The target was a nucleotidyltransferase domain-containing protein from Intrasporangiaceae: MIERLSALRPRPSEAVAAKRAQVLAVLAEHRMSAPRVFGSAGRGTDGPGSDLDLLVDLADDGDLLDLIDGADALEELLGIPVDIVTSRSITADHEIARTAVPL

The starting design was an 82-residue minibinder: MSEWEVKFHVLLMMLLAGYEAGDEELMERSLKYLKALRNMVPVEETARFLERFKREHPEEYRIIVENFGEELERFGFKLPPQ

Predicted complex (target, then binder):
Amino acid sequence: MIERLSALRPRPSEAVAAKRAQVLAVLAEHRMSAPRVFGSAGRGTDGPGSDLDLLVDLADDGDLLDLIDGADALEELLGIPVDIVTSRSITADHEIARTAVPL
Amino acid sequence: MSEWEVKFHVLLMMLLAGYEAGDEELMERSLKYLKALRNMVPVEETARFLERFKREHPEEYRIIVENFGEELERFGFKLPPQ
């Protein structure tokens, strides 16, 4: 069951490409902008079982609920697990910041 | 304390309360929020908070780390040694 469900999930890179405008709209509703992809999807090595890893800018008035609700909304939209990291939580020299590719 | 520090303190105490009560839903929700907090706040700032938390609440910190330390490290927290 779990293995079969994982094989049916789209690759994160494919799911995002199919719904890019909707992804941007969900992020904007949650005070998030400038999404960049990192992890396996950012490297182009993602598979059906991979998560979508996003680096975003969180607005100054954004908070914890924006990350949680935004990730949940994207997971529902895309049918894949989504992780969101904010740019303010990492340094510009961090590997994530240096290697993430624009959505 | 800043607003995120208040939230961090509350989340750690909620996690502990969930653990002590055997309340899996509370534990899961607390961990979800802790992961989000880690992704909002620089790791060095959260590490400094945890040093203070350990000093002020040593028994609570010990229980949290013993039972959730590996998962918190997977989220990216730097946990002060006990």

The site combined a greasy helical face of the target (L64, L65, L67 and I68) with a strand running from D83 to T86. Around them lay the target's L58, D63, D72, R88 and S89. The binder met this surface mainly with its second helix. Every structure and effect on binding described here was computed rather than measured. Each round altered the best design so far, called the parent.

Round 1 changed W to F at position 4, in the binder's first helix, where the tryptophan had no steady target contact. The change yielded a binder predicted to be about equivalent to the parent, and it was not kept. Phenylalanine made no steady contact either, so the interface probably had little to gain or lose.

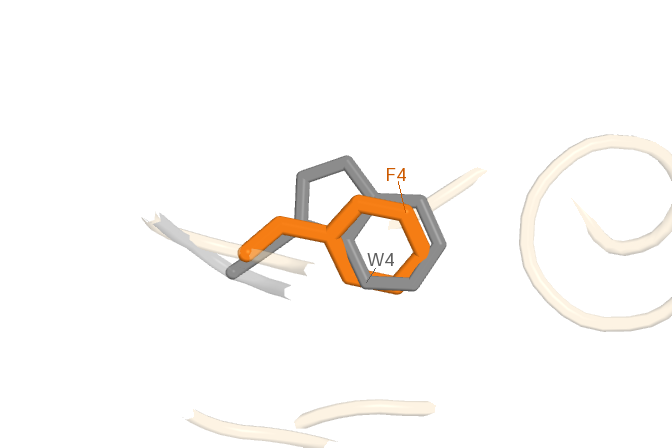
W to F at position 4, with the old side chain gray and the new one orange; target residues, blue in close-ups, are too distant to be drawn. In every panel, a dashed line is a polar contact in that particular model; a bond that most other predictions lack is treated as absent in the text.

Round 2 changed V to T at position 41, a loop residue that grazed the target's S89. With threonine, the binder ranked above the parent in predicted binding and replaced it. T41 still only grazed S89, but the binder's A36 gained contact with the target's L67, and its M40 formed a backbone hydrogen bond to the target's R88. The binder's P42 eased away from S89. The benefit may have come from a resettling of the helix end.

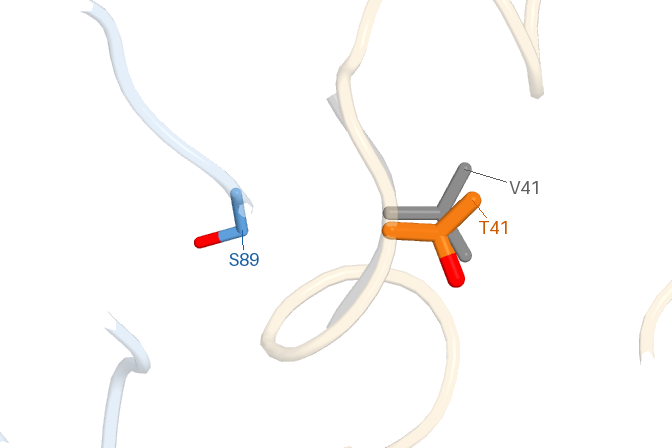
V to T at position 41, beside the target's S89.

Round 3 changed M to I at position 40, at the end of the second helix. The methionine lay against the target's L58, D63, L64 and L67. The binder's modelled hold loosened, and the parent stayed. Isoleucine kept all the same partners, so contacts did not explain the loss. Its branch next to the backbone may have been awkward here.

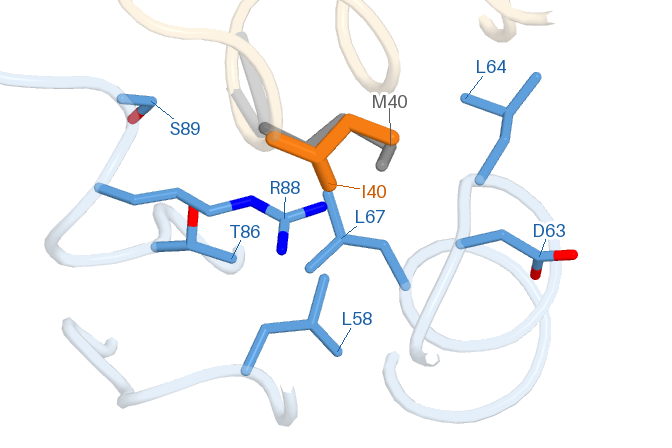
M to I at position 40, with the target's L58, D63, L64, L67, T86, R88 and S89.

Round 4 changed N to G at position 39. The asparagine side chain hydrogen-bonded to the backbone of the target's I84 and rested on V85, while its main chain bonded to the target's T86 and S89. Predicted binding fell sharply, and the change was dropped. Glycine kept the main-chain bonds but lost both side-chain contacts, and the binder's M40 lost the target's L58 and R88. An amide can satisfy a strand's exposed backbone, which probably made N39 an anchor.

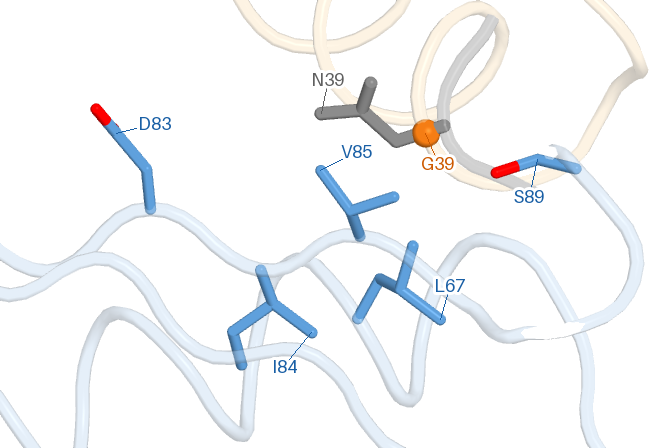
N to G at position 39, with the target's L67, D83, I84, V85 and S89.

Round 5 changed L to Q at position 37 and P to A at position 42. The leucine brushed the target's L64, and the proline brushed its R88 and S89. The pair yielded a much looser binder in the prediction and was discarded. Both new residues kept those faint contacts, though the binder's M40 lost the target's L58. Added polarity or a floppier loop could have been responsible, but this round could not separate them.

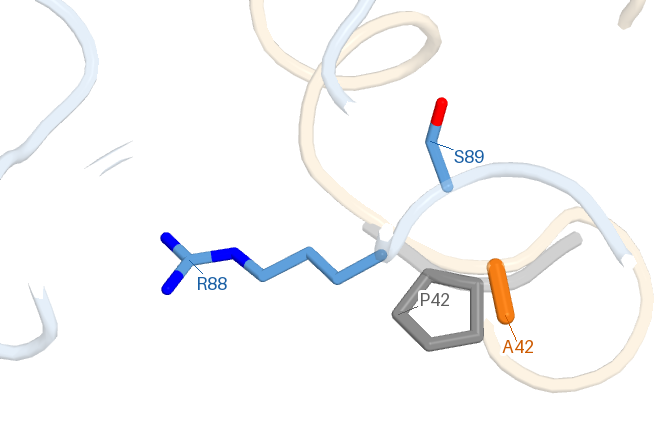
P to A at position 42, near the target's R88 and S89.

Round 6 changed A to T at position 36, where the alanine nestled among the target's L64, L67 and I68. The variant was expected to rank below the parent and was set aside. Threonine touched the same residues, but the binder's M40 lost the target's L67. A larger, partly polar side chain probably fitted this snug, greasy spot poorly.

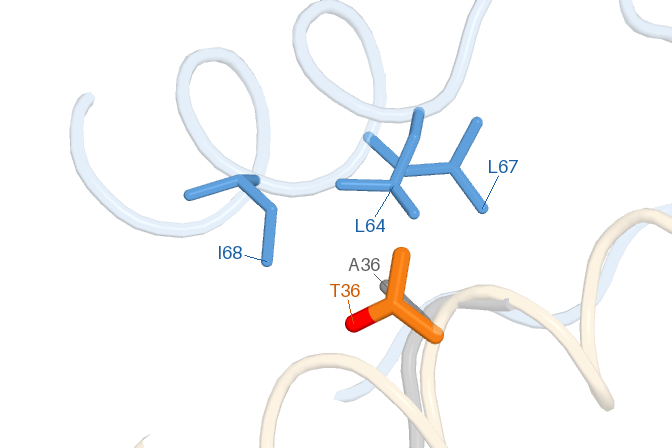
A to T at position 36, among the target's L64, L67 and I68.

Round 7 changed Y to H at position 33 and A to G at position 36. The tyrosine covered the target's L64, L65 and I68, next to the alanine's spot. With both changes, the computed hold loosened greatly, and neither was kept. Histidine reached only I68, glycine merely skimmed L64 and L67, and the binder's M40 lost the target's L58 and L67. Reduced hydrophobic burial was the likely cause, though each change's share was unknown.

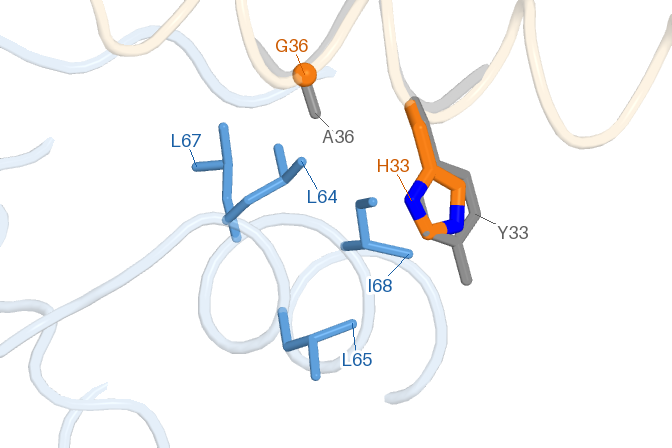
Y to H at position 33 and A to G at position 36, with the target's L64, L65, L67 and I68.

Round 8 changed L to Q at position 37 alone, replacing the leucine that brushed the target's L64. Predicted binding decreased, and the parent stood. Glutamine still brushed L64, but the binder's A36 lost the target's L67. Leucine may have helped seat the helix. The loss was smaller than in round 5, suggesting that replacing the proline had added to that one.

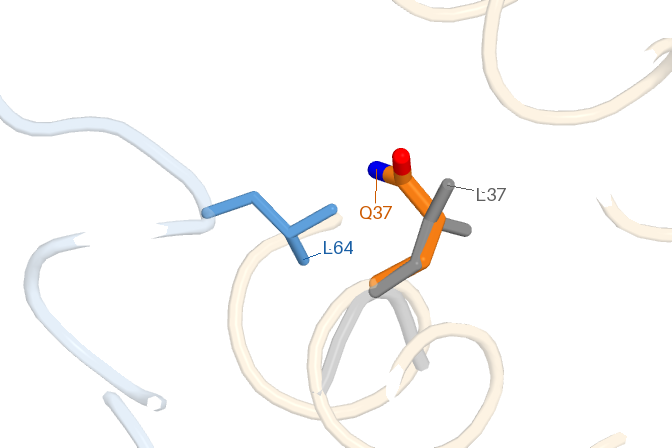
L to Q at position 37, near the target's L64.

Round 9 changed M to S at position 40, removing the long side chain that spanned the target's L58, D63, L64 and L67. This yielded a tighter predicted binder, which became the parent. Serine kept only L67 and the backbone bond to the target's R88. The binder's K7 and L37 now pressed on the target's L64, although its A36 lost L67. Given the isoleucine result, a small, unbranched residue may have let the binder settle better, despite touching less itself.

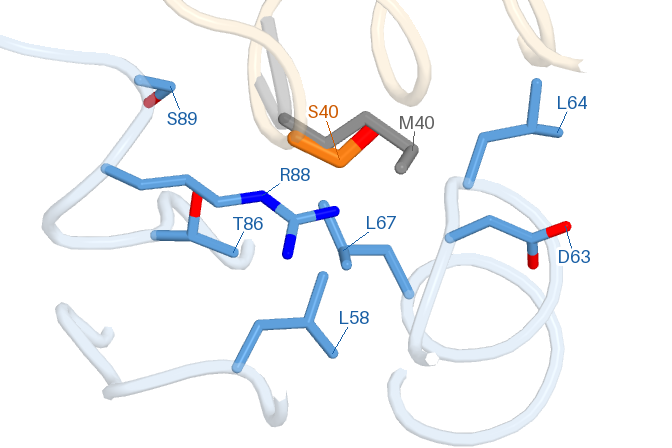
M to S at position 40, with the target's L58, D63, L64, L67, T86, R88 and S89.

Round 10 changed Y to L at position 33, whose ring lay across the target's L64, L65 and I68. With leucine, the binder ranked below the parent in the predictions, so tyrosine stayed. Like histidine before it, leucine reached only I68. Being hydrophobic was apparently not enough without the reach of a large ring.

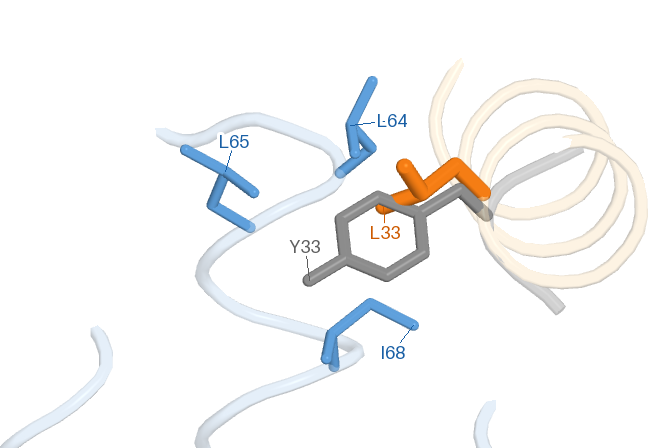
Y to L at position 33, with the target's L64, L65 and I68.

Round 11 changed P to V at position 42, the loop residue lightly touching the target's R88 and S89. The modelled hold loosened markedly, and the change was dropped. Valine found the target's T91, and the binder's N39 gained a hydrogen bond to the target's D83. However, the binder's K7 lost its salt bridge to the target's D63, and both K7 and Y33 came off the target's L64. Proline's rigid backbone had probably helped orient the binder.

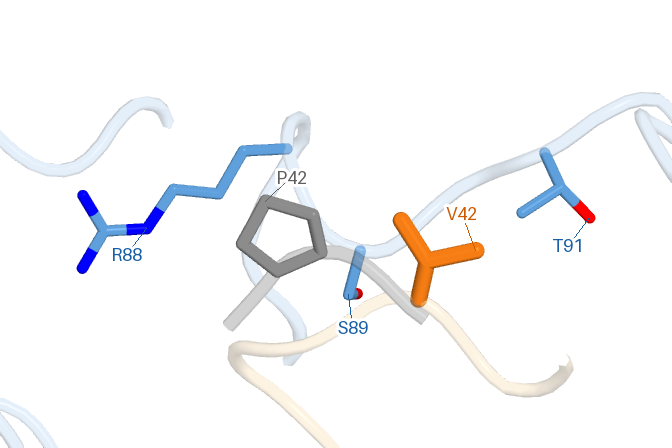
P to V at position 42, with the target's R88, S89 and T91.

Round 12 changed L to I at position 37, which by now rested on the target's L64. Computed binding decreased, so leucine remained. Isoleucine kept that contact, but the binder's E3 came close to the target's D63, pairing two negative charges. Together with the glutamine result, this suggested that leucine's shape mattered as well as its greasiness.

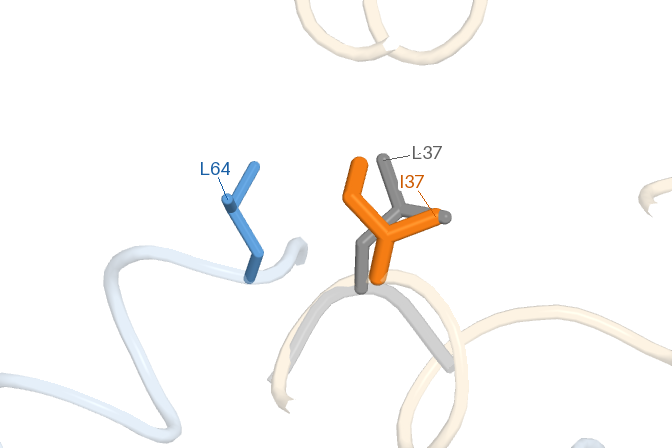
L to I at position 37, beside the target's L64.

Round 13 changed K to R at position 32 and I to A at position 64 of the binder. The lysine lay on the target's I68 and formed a salt bridge with its D72, while the isoleucine, in the fourth helix, had no steady target contact. The pair yielded a binder predicted to be tighter, and both were carried forward. Arginine kept the same partners, and alanine made no steady contact. Arginine's broad charged group may have suited D72, but neither change was tested alone.

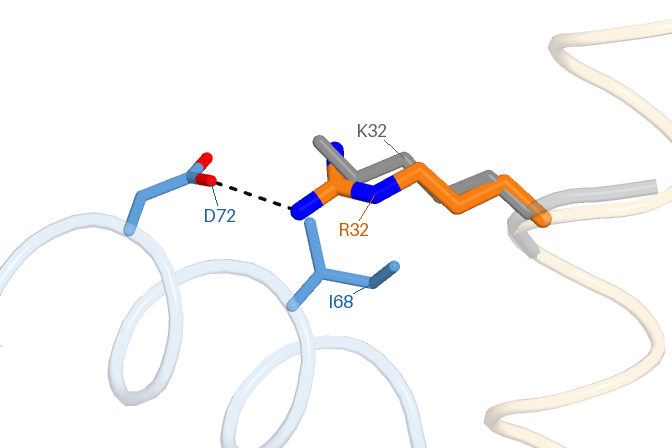
K to R at position 32, with the target's I68 and D72.

Round 14 changed K to A at position 7 and V to I at position 43. The lysine paired with the target's D63 and leaned on its L64, while the valine, in the third helix, grazed its S89. The variant's predicted binding ranked below the parent's, and it was discarded. Alanine lost both contacts, and isoleucine still grazed S89. The binder's W4 moved onto D63 and L64, while its A36 and L37 left L64. The missing salt bridge was a plausible but unisolated cause.

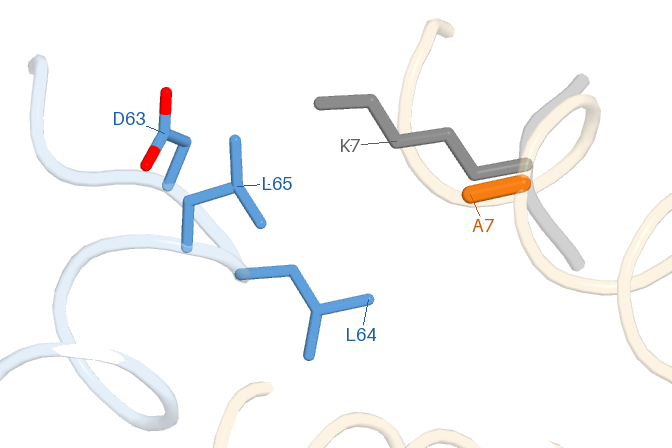
K to A at position 7, with the target's D63, L64 and L65.

Round 15 changed K to G at position 35, where the lysine formed a salt bridge with the target's D83. The binder's hold was predicted to loosen, and the parent stayed. Glycine made no steady contact. The loss probably reflected the missing charge pair, perhaps compounded by glycine's tendency to destabilize helices.

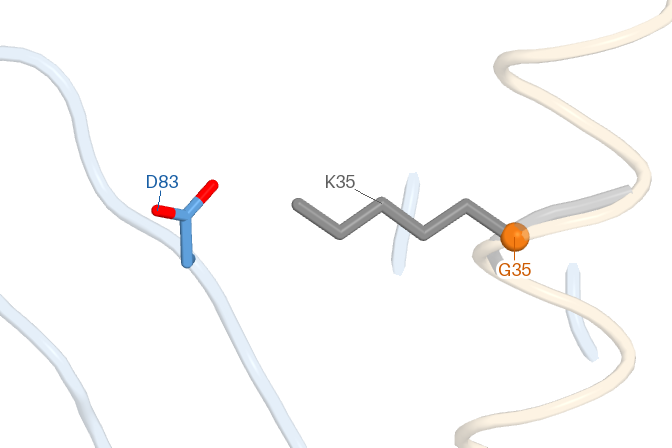
K to G at position 35, with the target's D83.

Round 16 changed K to R at position 7, the binder's link to the target's D63 and L64. Predicted binding was essentially unchanged, so lysine was retained. Arginine reproduced both contacts, suggesting that either long, positive side chain could serve.

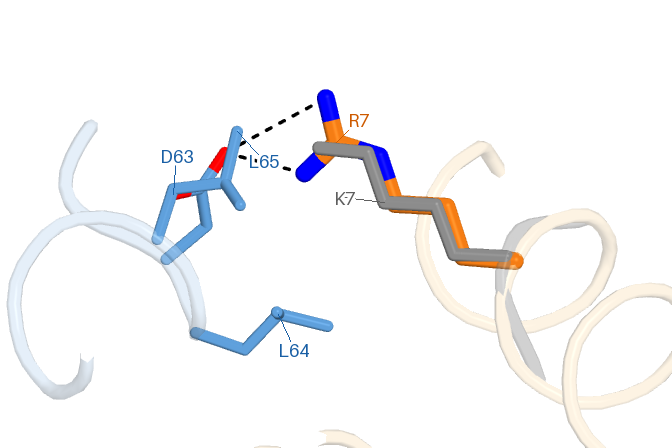
K to R at position 7, with the target's D63, L64 and L65.

Round 17 changed V to I at position 43 alone, at the fringe of the target's S89. This yielded a binder computed to be about equal to the parent, and it was not adopted. Isoleucine touched S89 just as faintly. That pointed to the removal of the binder's K7 as the likely source of the loss in round 14.

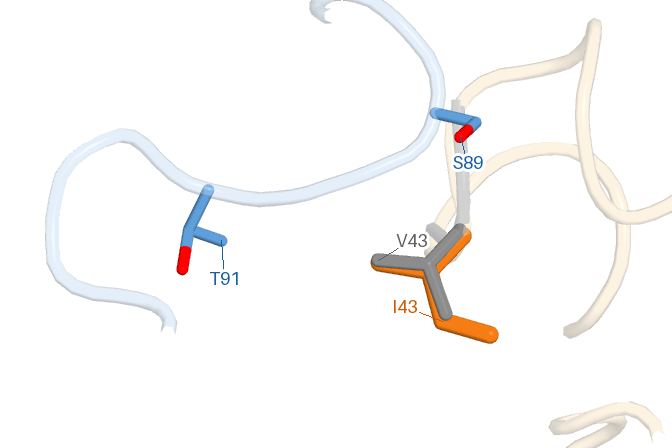
V to I at position 43, near the target's S89 and T91.

Round 18 changed R to A at position 38 and N to E at position 39. The arginine hydrogen-bonded to the backbone of the target's S89, and the asparagine tied the binder to the target's strand. The variant ranked far below the parent in predicted binding and was rejected. It could not be placed reliably on the target, so its contacts were unknown. Glutamate lacks asparagine's hydrogen-bond donor and might be repelled by the target's D83, but losing the arginine could also have mattered.

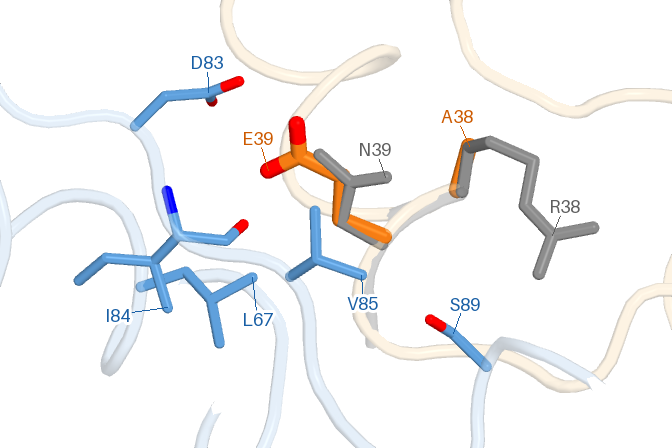
R to A at position 38 and N to E at position 39, laid onto the parent's pose, with the target's L67, D83, I84, V85 and S89.

The best design overall came from round 13: MSEWEVKFHVLLMMLLAGYEAGDEELMERSLRYLKALRNSTPVEETARFLERFKREHPEEYRIAVENFGEELERFGFKLPPQ

It carried K to R at position 32, M to S at position 40, V to T at position 41 and I to A at position 64. Its interface was modelled with confidence, and its predicted binding was far better than the starting design's.

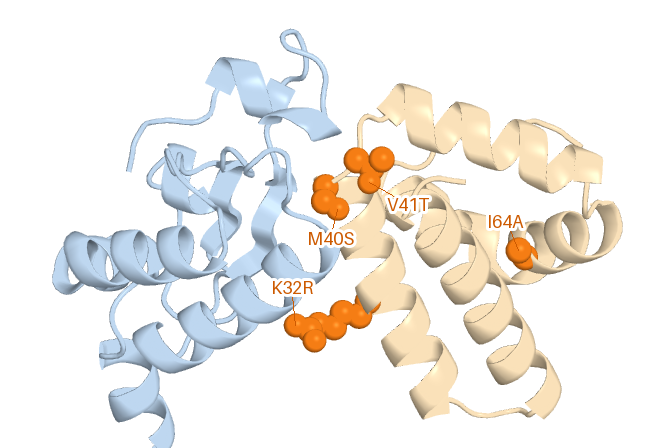
The final complex, with the target pale blue, the binder pale orange and side chains that differ from the start as orange spheres.

The predictions favored a binder that covered the target's L64, L65 and I68 with fitted hydrophobic side chains: a large ring at position 33, alanine at 36 and leucine at 37. They favored asparagine at binder position 39 to bond with the target's strand, alongside an arginine at 38 that was never tested alone. Positive side chains at binder positions 7, 32 and 35 matched the target's D63, D72 and D83. Around the end of the second helix, the predictions preferred a small serine at 40, threonine at 41 and a rigid proline at 42. They disfavored shrinking the ring, putting side chains that branch next to the backbone at 36, 37, 40 or 42, making 37 polar, and stripping away the asparagine or the salt bridges.